# Substitutions in a minibinder against the DNA repair protein RadC

The target was the bacterial DNA repair protein RadC.

Target sequence: MLRARFQRGKKLDCSADAKDYVILTLGDRDHEAFACLFLDTRHRVIRCDLMATGSLAEAQVYPREVVKRALLYNAAAVIFAHNHPSGVAEPSKGDKALTDRLASALQLIDVQVLDHLVVGGDETVSFADRGML

Starting binder sequence: SDELLAQAEKYRGLHPDLTVSEEDADEALRRFDGASEAEVEAFFSSIFNAPLLDDEVKGLVAILYLAYLRRRNA

Every structure and every effect on binding described here was predicted by computation, and none was measured.

1. The substitution p.Ala62Gly removed a methyl group from binder helix 4, at a position with no stable contact with RadC. The variant ranked better than the starting design and became the baseline. Gly62 made no stable contact either, so the contacts did not explain the gain.

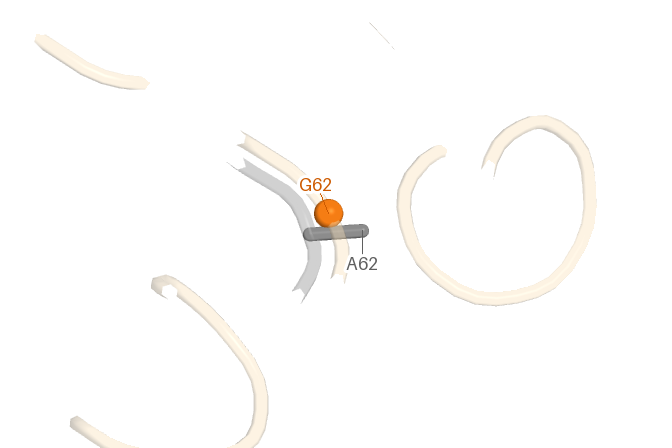
The p.Ala62Gly site, with the old side chain in gray and the new residue in orange; target residues, blue in close-ups, are too distant to appear here. Each close-up shows one of several predicted models, with close polar atoms joined by dashes; some don't hold up in repeat predictions, and the text doesn't count them.

2. In p.Glu27His + p.Asp54Val, the binder lost two acidic residues: Glu27 of helix 2, which lay against target Asn74, and loop residue Asp54, which met target Arg64. The pair was predicted to weaken binding greatly and was set aside. No reliable binding pose emerged. Removing a negative charge beside Arg64 may have contributed, but the two effects could not be separated.

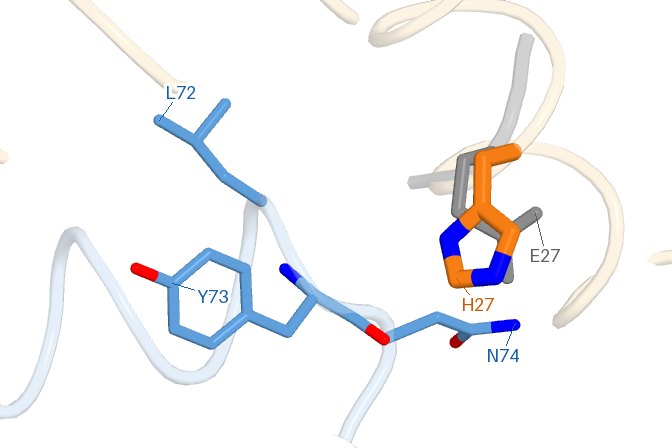
The p.Glu27His substitution beside target Leu72, Tyr73 and Asn74.

3. Binder Arg30, in helix 2, only grazed target Asn74 before p.Arg30Tyr made it aromatic. This variant scored far below the baseline and was not kept. Tyr30 had the same marginal contact, leaving the loss unexplained at the interface.

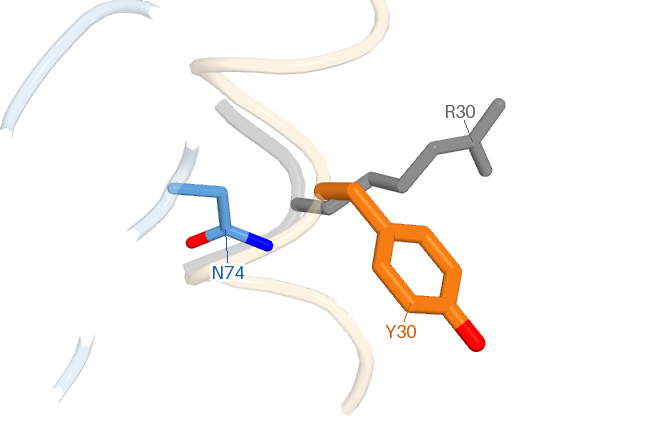
The p.Arg30Tyr substitution with target Asn74.

4. With p.Glu9Ala, binder helix 1 lost a charged side chain that had no lasting contact with the target. Predicted binding was essentially unchanged, and the baseline kept Glu9. Ala9 also stayed out of the interface, which probably accounted for the tolerance.

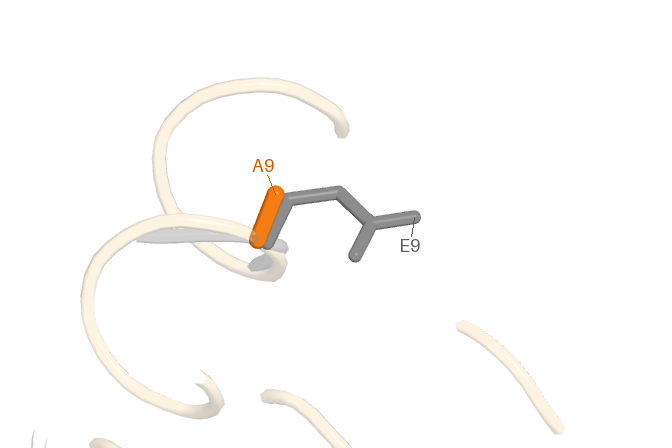
The p.Glu9Ala site, with the old binder superposed on the new pose and no target residue near enough to draw.

5. The variant p.Asp24Glu + p.Glu27Arg altered binder helix 2, where Asp24 brushed target Leu72 and Glu27 rested on target Asn74. It was expected to enhance affinity, and both substitutions entered the baseline. Glu24, longer by one methylene group, now packed against Leu72. Arg27 hydrogen-bonded to the Leu72 backbone, lay against target Tyr73 and formed a backbone hydrogen bond with Asn74. Closer coverage of this target helix end plausibly helped, although this comparison alone could credit neither substitution.

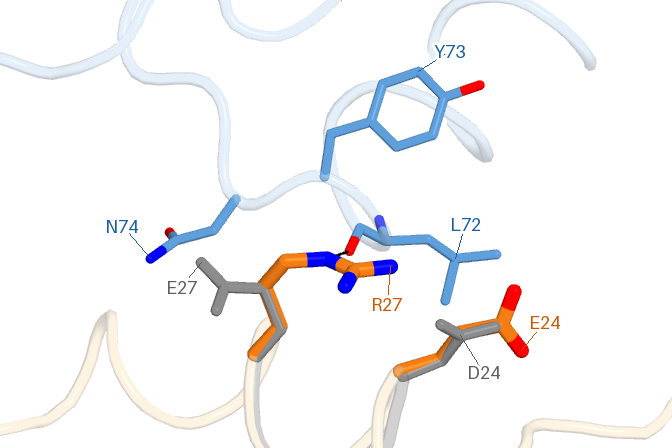
The p.Asp24Glu + p.Glu27Arg pair with target Leu72, Tyr73 and Asn74.

6. The reversion p.Arg27Glu removed the binder arginine that engaged target Leu72, Tyr73 and Asn74, while leaving Glu24 in place. It ranked about level with the baseline, which retained Arg27. Glu27 touched only Asn74. The arginine's additional contacts therefore seemed dispensable, pointing to Glu24 as the likelier source of the preceding gain.

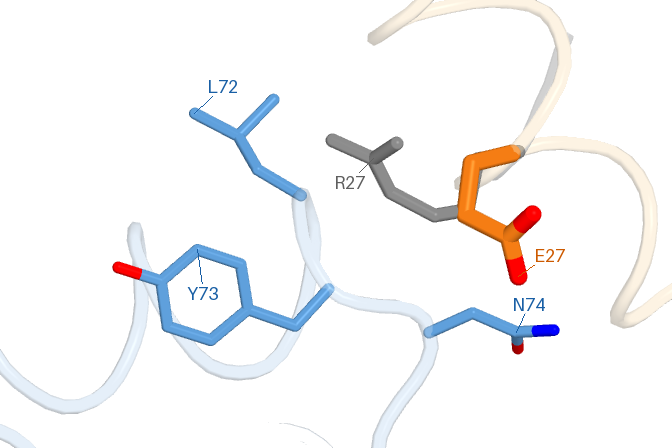
The p.Arg27Glu reversion next to target Leu72, Tyr73 and Asn74.

7. Arg31 of binder helix 2 donated a hydrogen bond to the backbone of target Leu71, and p.Arg31Glu reversed its charge. A large reduction in affinity was predicted, so Arg31 stayed. The variant could not be placed on RadC with confidence. A carboxylate cannot donate a hydrogen bond to a backbone carbonyl and may repel it, which offered a likely explanation.

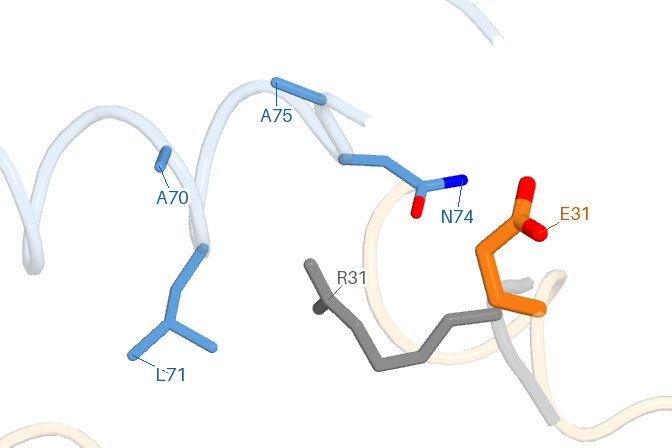
The p.Arg31Glu variant superposed on the earlier pose, with target Ala70, Leu71, Asn74 and Ala75.

8. In binder helix 3, p.Ser46Arg replaced a short residue that had no consistent target contact. The substitution was predicted to strengthen binding and was carried forward. Arg46 formed a salt bridge with target Asp110, leaned on target Leu108 and hydrogen-bonded to that residue's backbone. Elsewhere, binder Arg31 gained a hydrogen bond to the backbone of target Ala70, and binder Leu52 settled against target Ser104 and Leu108. Arginine's length and charge probably let it engage partners beyond the reach of serine.

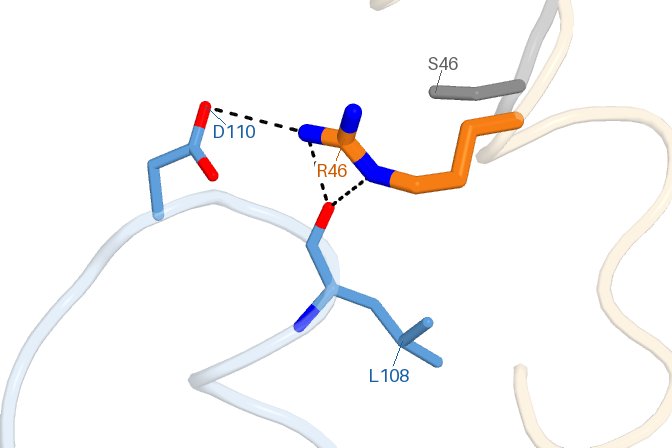
The p.Ser46Arg substitution with target Leu108 and Asp110.

9. Binder helix 4 carried both changes in p.Glu56Asn + p.Leu60Glu. Glu56 had formed salt bridges with target Arg64 and Lys68, while Leu60 had nestled against target Lys68, Leu71 and Leu72. The variant scored about the same as the baseline and was not adopted. Neither new residue held a steady contact, and the binder took a different pose. That rearrangement may have compensated, so the result did not show that the old contacts were unimportant in the original pose.

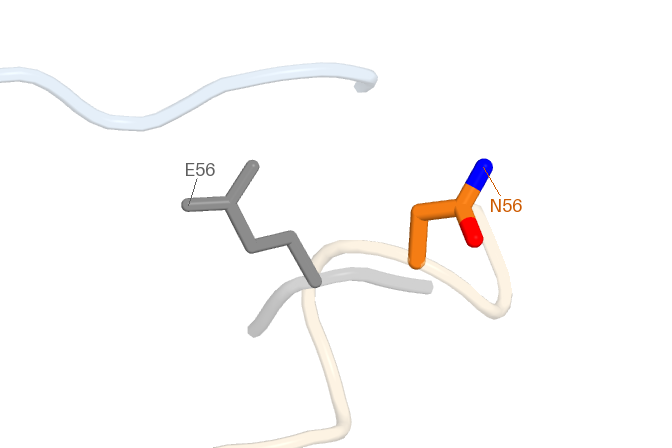
The p.Glu56Asn site, with the old binder overlaid on the new pose and no target residue within drawing distance.

10. The variant p.Arg27Phe + p.Val57Trp introduced aromatic rings at binder Arg27, which contacted target Leu72, Tyr73 and Asn74, and at Val57 of helix 4, which sat against target Arg64 and Val67. It ranked far worse and was dropped. Both rings touched the same residues as their predecessors, although the hydrogen bonds at position 27 disappeared. Binder Ala28 and Leu64 gained contacts with target Leu72 and Leu71, respectively, but binder Ile47 lost target Ile109, and binder Leu52 lost target Ser104 and Leu108. Since position 27 had tolerated glutamate, the bulky tryptophan was the stronger suspect, though it was not tested alone.

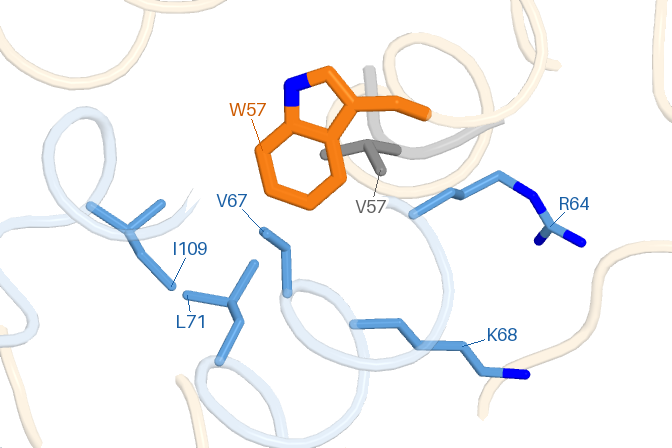
The p.Val57Trp substitution among target Arg64, Val67, Lys68, Leu71 and Ile109.

11. Phe43 of binder helix 3 lay against target Ile109, and p.Phe43Arg exchanged its ring for a charged side chain. The change was predicted to be harmful, and the baseline stood. Arg43 formed a salt bridge with target Asp110 but no longer covered Ile109. Binder Ala50 reached target Leu108, whereas binder Leu52 parted from target Ser104 and Leu108, and binder Leu53 from target Ala105. The new ion pair apparently could not make up for the lost nonpolar packing.

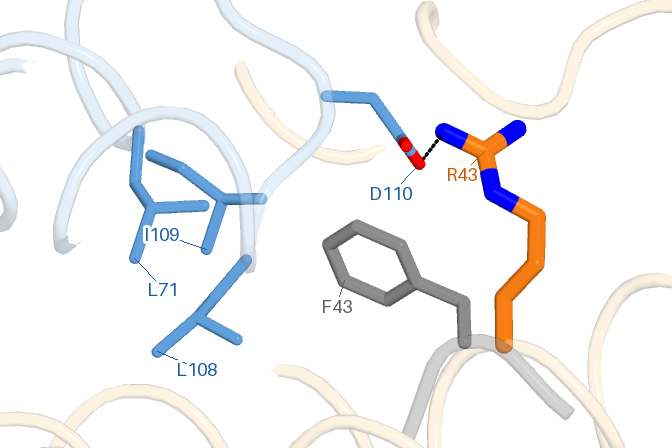
The p.Phe43Arg substitution with target Leu71, Leu108, Ile109 and Asp110.

12. The substitution p.Pro51Asp changed a binder loop residue with no persistent target contact. It was predicted to be harmless but brought no advantage, and Pro51 was retained. Asp51 likewise did not engage RadC, probably explaining the tolerance. Binder Ala50 gained contact with target Leu108, while binder Arg31 lost its bond to the backbone of target Ala70.

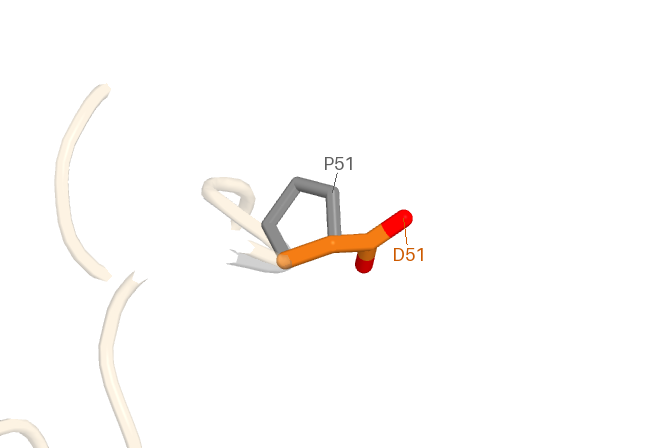
The p.Pro51Asp site, with no target residue close enough to show.

13. In the baseline, binder Arg31 hydrogen-bonded to the backbones of target Ala70 and Leu71 and lay along Leu71 and Asn74; p.Arg31Val made it short and nonpolar. The variant scored below the baseline and was discarded. Val31 only skimmed Asn74. Packing also lapsed between binder Arg46 and target Leu108, and between binder Leu52 and target Ser104 and Leu108, suggesting that Arg31 helped seat the wider interface.

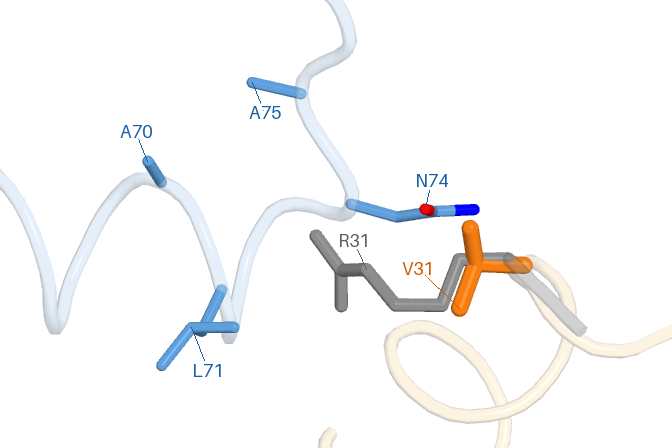
The p.Arg31Val substitution near target Ala70, Leu71, Asn74 and Ala75.

14. Two binder loop leucines were replaced in p.Leu52Met + p.Leu53Trp. Both had touched target Ala105 and Leu108, and Leu52 also met target Ser104. The pair was expected to reduce affinity sharply and was not retained. Met52 kept only Leu108, while Trp53 spanned target Arg64, Val67, Ala105 and Leu108. The pose shifted, separating binder Val20 and Glu24 from target Leu72 and breaking the bond from binder Arg31 to target Ala70. The large indole may have displaced the binder, although methionine could also have contributed.

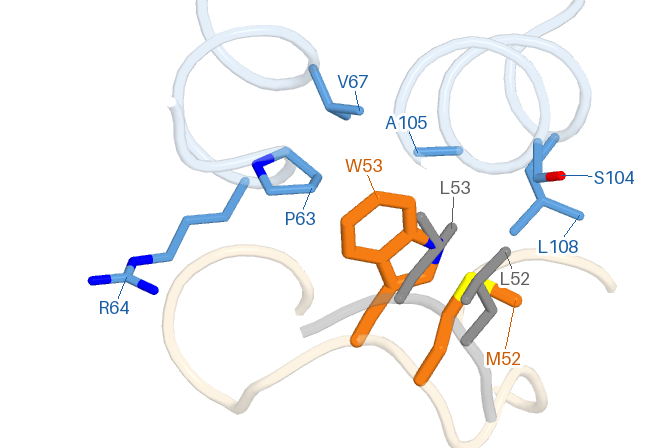
The p.Leu52Met + p.Leu53Trp pair with target Pro63, Arg64, Val67, Ser104, Ala105 and Leu108.

15. With p.Arg31Ser, a small polar residue replaced the binder arginine that bonded to the backbones of target Ala70 and Leu71. Binding was predicted to weaken, and Arg31 was kept. Ser31 hydrogen-bonded to target Asn74, but binder Arg46 and Leu52 lost the same packing as with valine. Taken together, the glutamate, valine and serine variants suggested that this position needed both reach and hydrogen-bond donors.

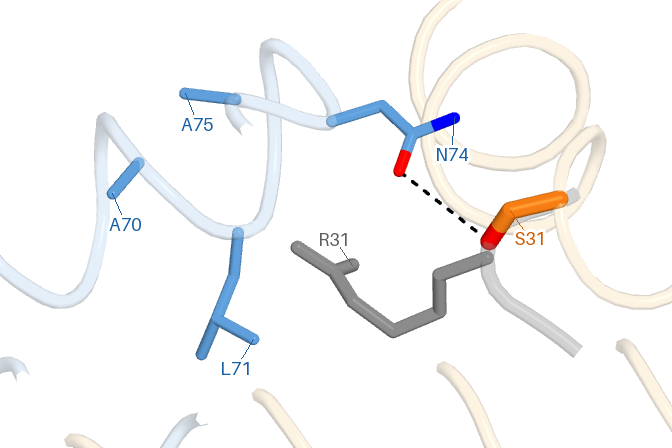
The p.Arg31Ser substitution alongside target Ala70, Leu71, Asn74 and Ala75.

16. Binder loop residue Gly34, which had no regular contact with RadC, acquired a long cationic side chain through p.Gly34Arg. The ranking was about the same, and the baseline was left unchanged. Arg34 found no stable partner, and binder Arg31 lost its bond to target Ala70. As in variant 12, that particular bond appeared expendable.

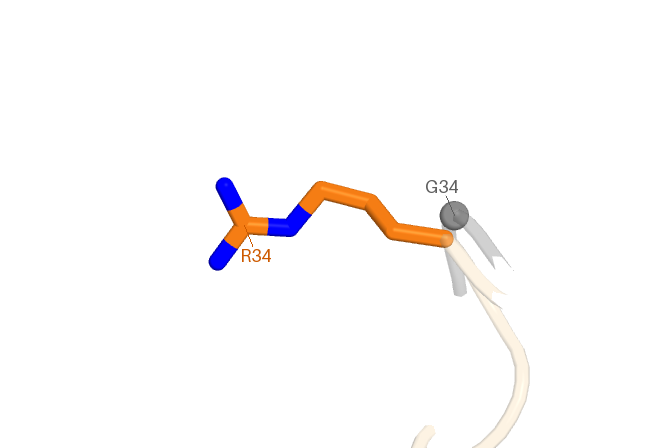
The p.Gly34Arg site, with no target residue near enough to include.

The best design overall was variant 8, which carried p.Asp24Glu + p.Glu27Arg + p.Ser46Arg + p.Ala62Gly. It ranked far better than the starting design, and its interface was predicted with confidence.

Final binder sequence: SDELLAQAEKYRGLHPDLTVSEEEADRALRRFDGASEAEVEAFFSRIFNAPLLDDEVKGLVGILYLAYLRRRNA

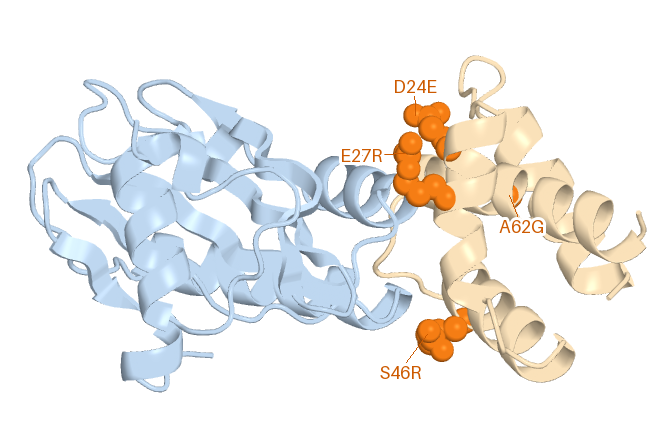
The whole final complex, with RadC in pale blue, the binder in pale orange and the side chains that differ from the start as orange spheres.

The predictions favored a binder that combined nonpolar packing on the RadC helices with long polar side chains at their ends. Around target Ala70 to Asn74, they favored arginine at binder position 31 to reach the backbone, and probably glutamate at 24 against target Leu72, while position 27 accepted arginine or glutamate. Around target Ser104 to Asp110, they favored arginine at binder position 46, paired with Asp110, and phenylalanine over arginine at 43, against Ile109. Binder Ile47, Leu52 and Leu53 completed this nonpolar patch. Binder Asp54 and Glu56 supplied acidic partners near target Arg64 and Lys68, with binder Val57 and Leu60 packed alongside, although none of these four was varied alone.

The predictions disfavored short or acidic residues at binder position 31, the paired substitutions that placed tryptophan at 53 or 57, and histidine at 27 combined with valine at 54. They also preferred glycine to alanine at 62 and strongly preferred arginine to tyrosine at 30, for reasons the contacts did not reveal.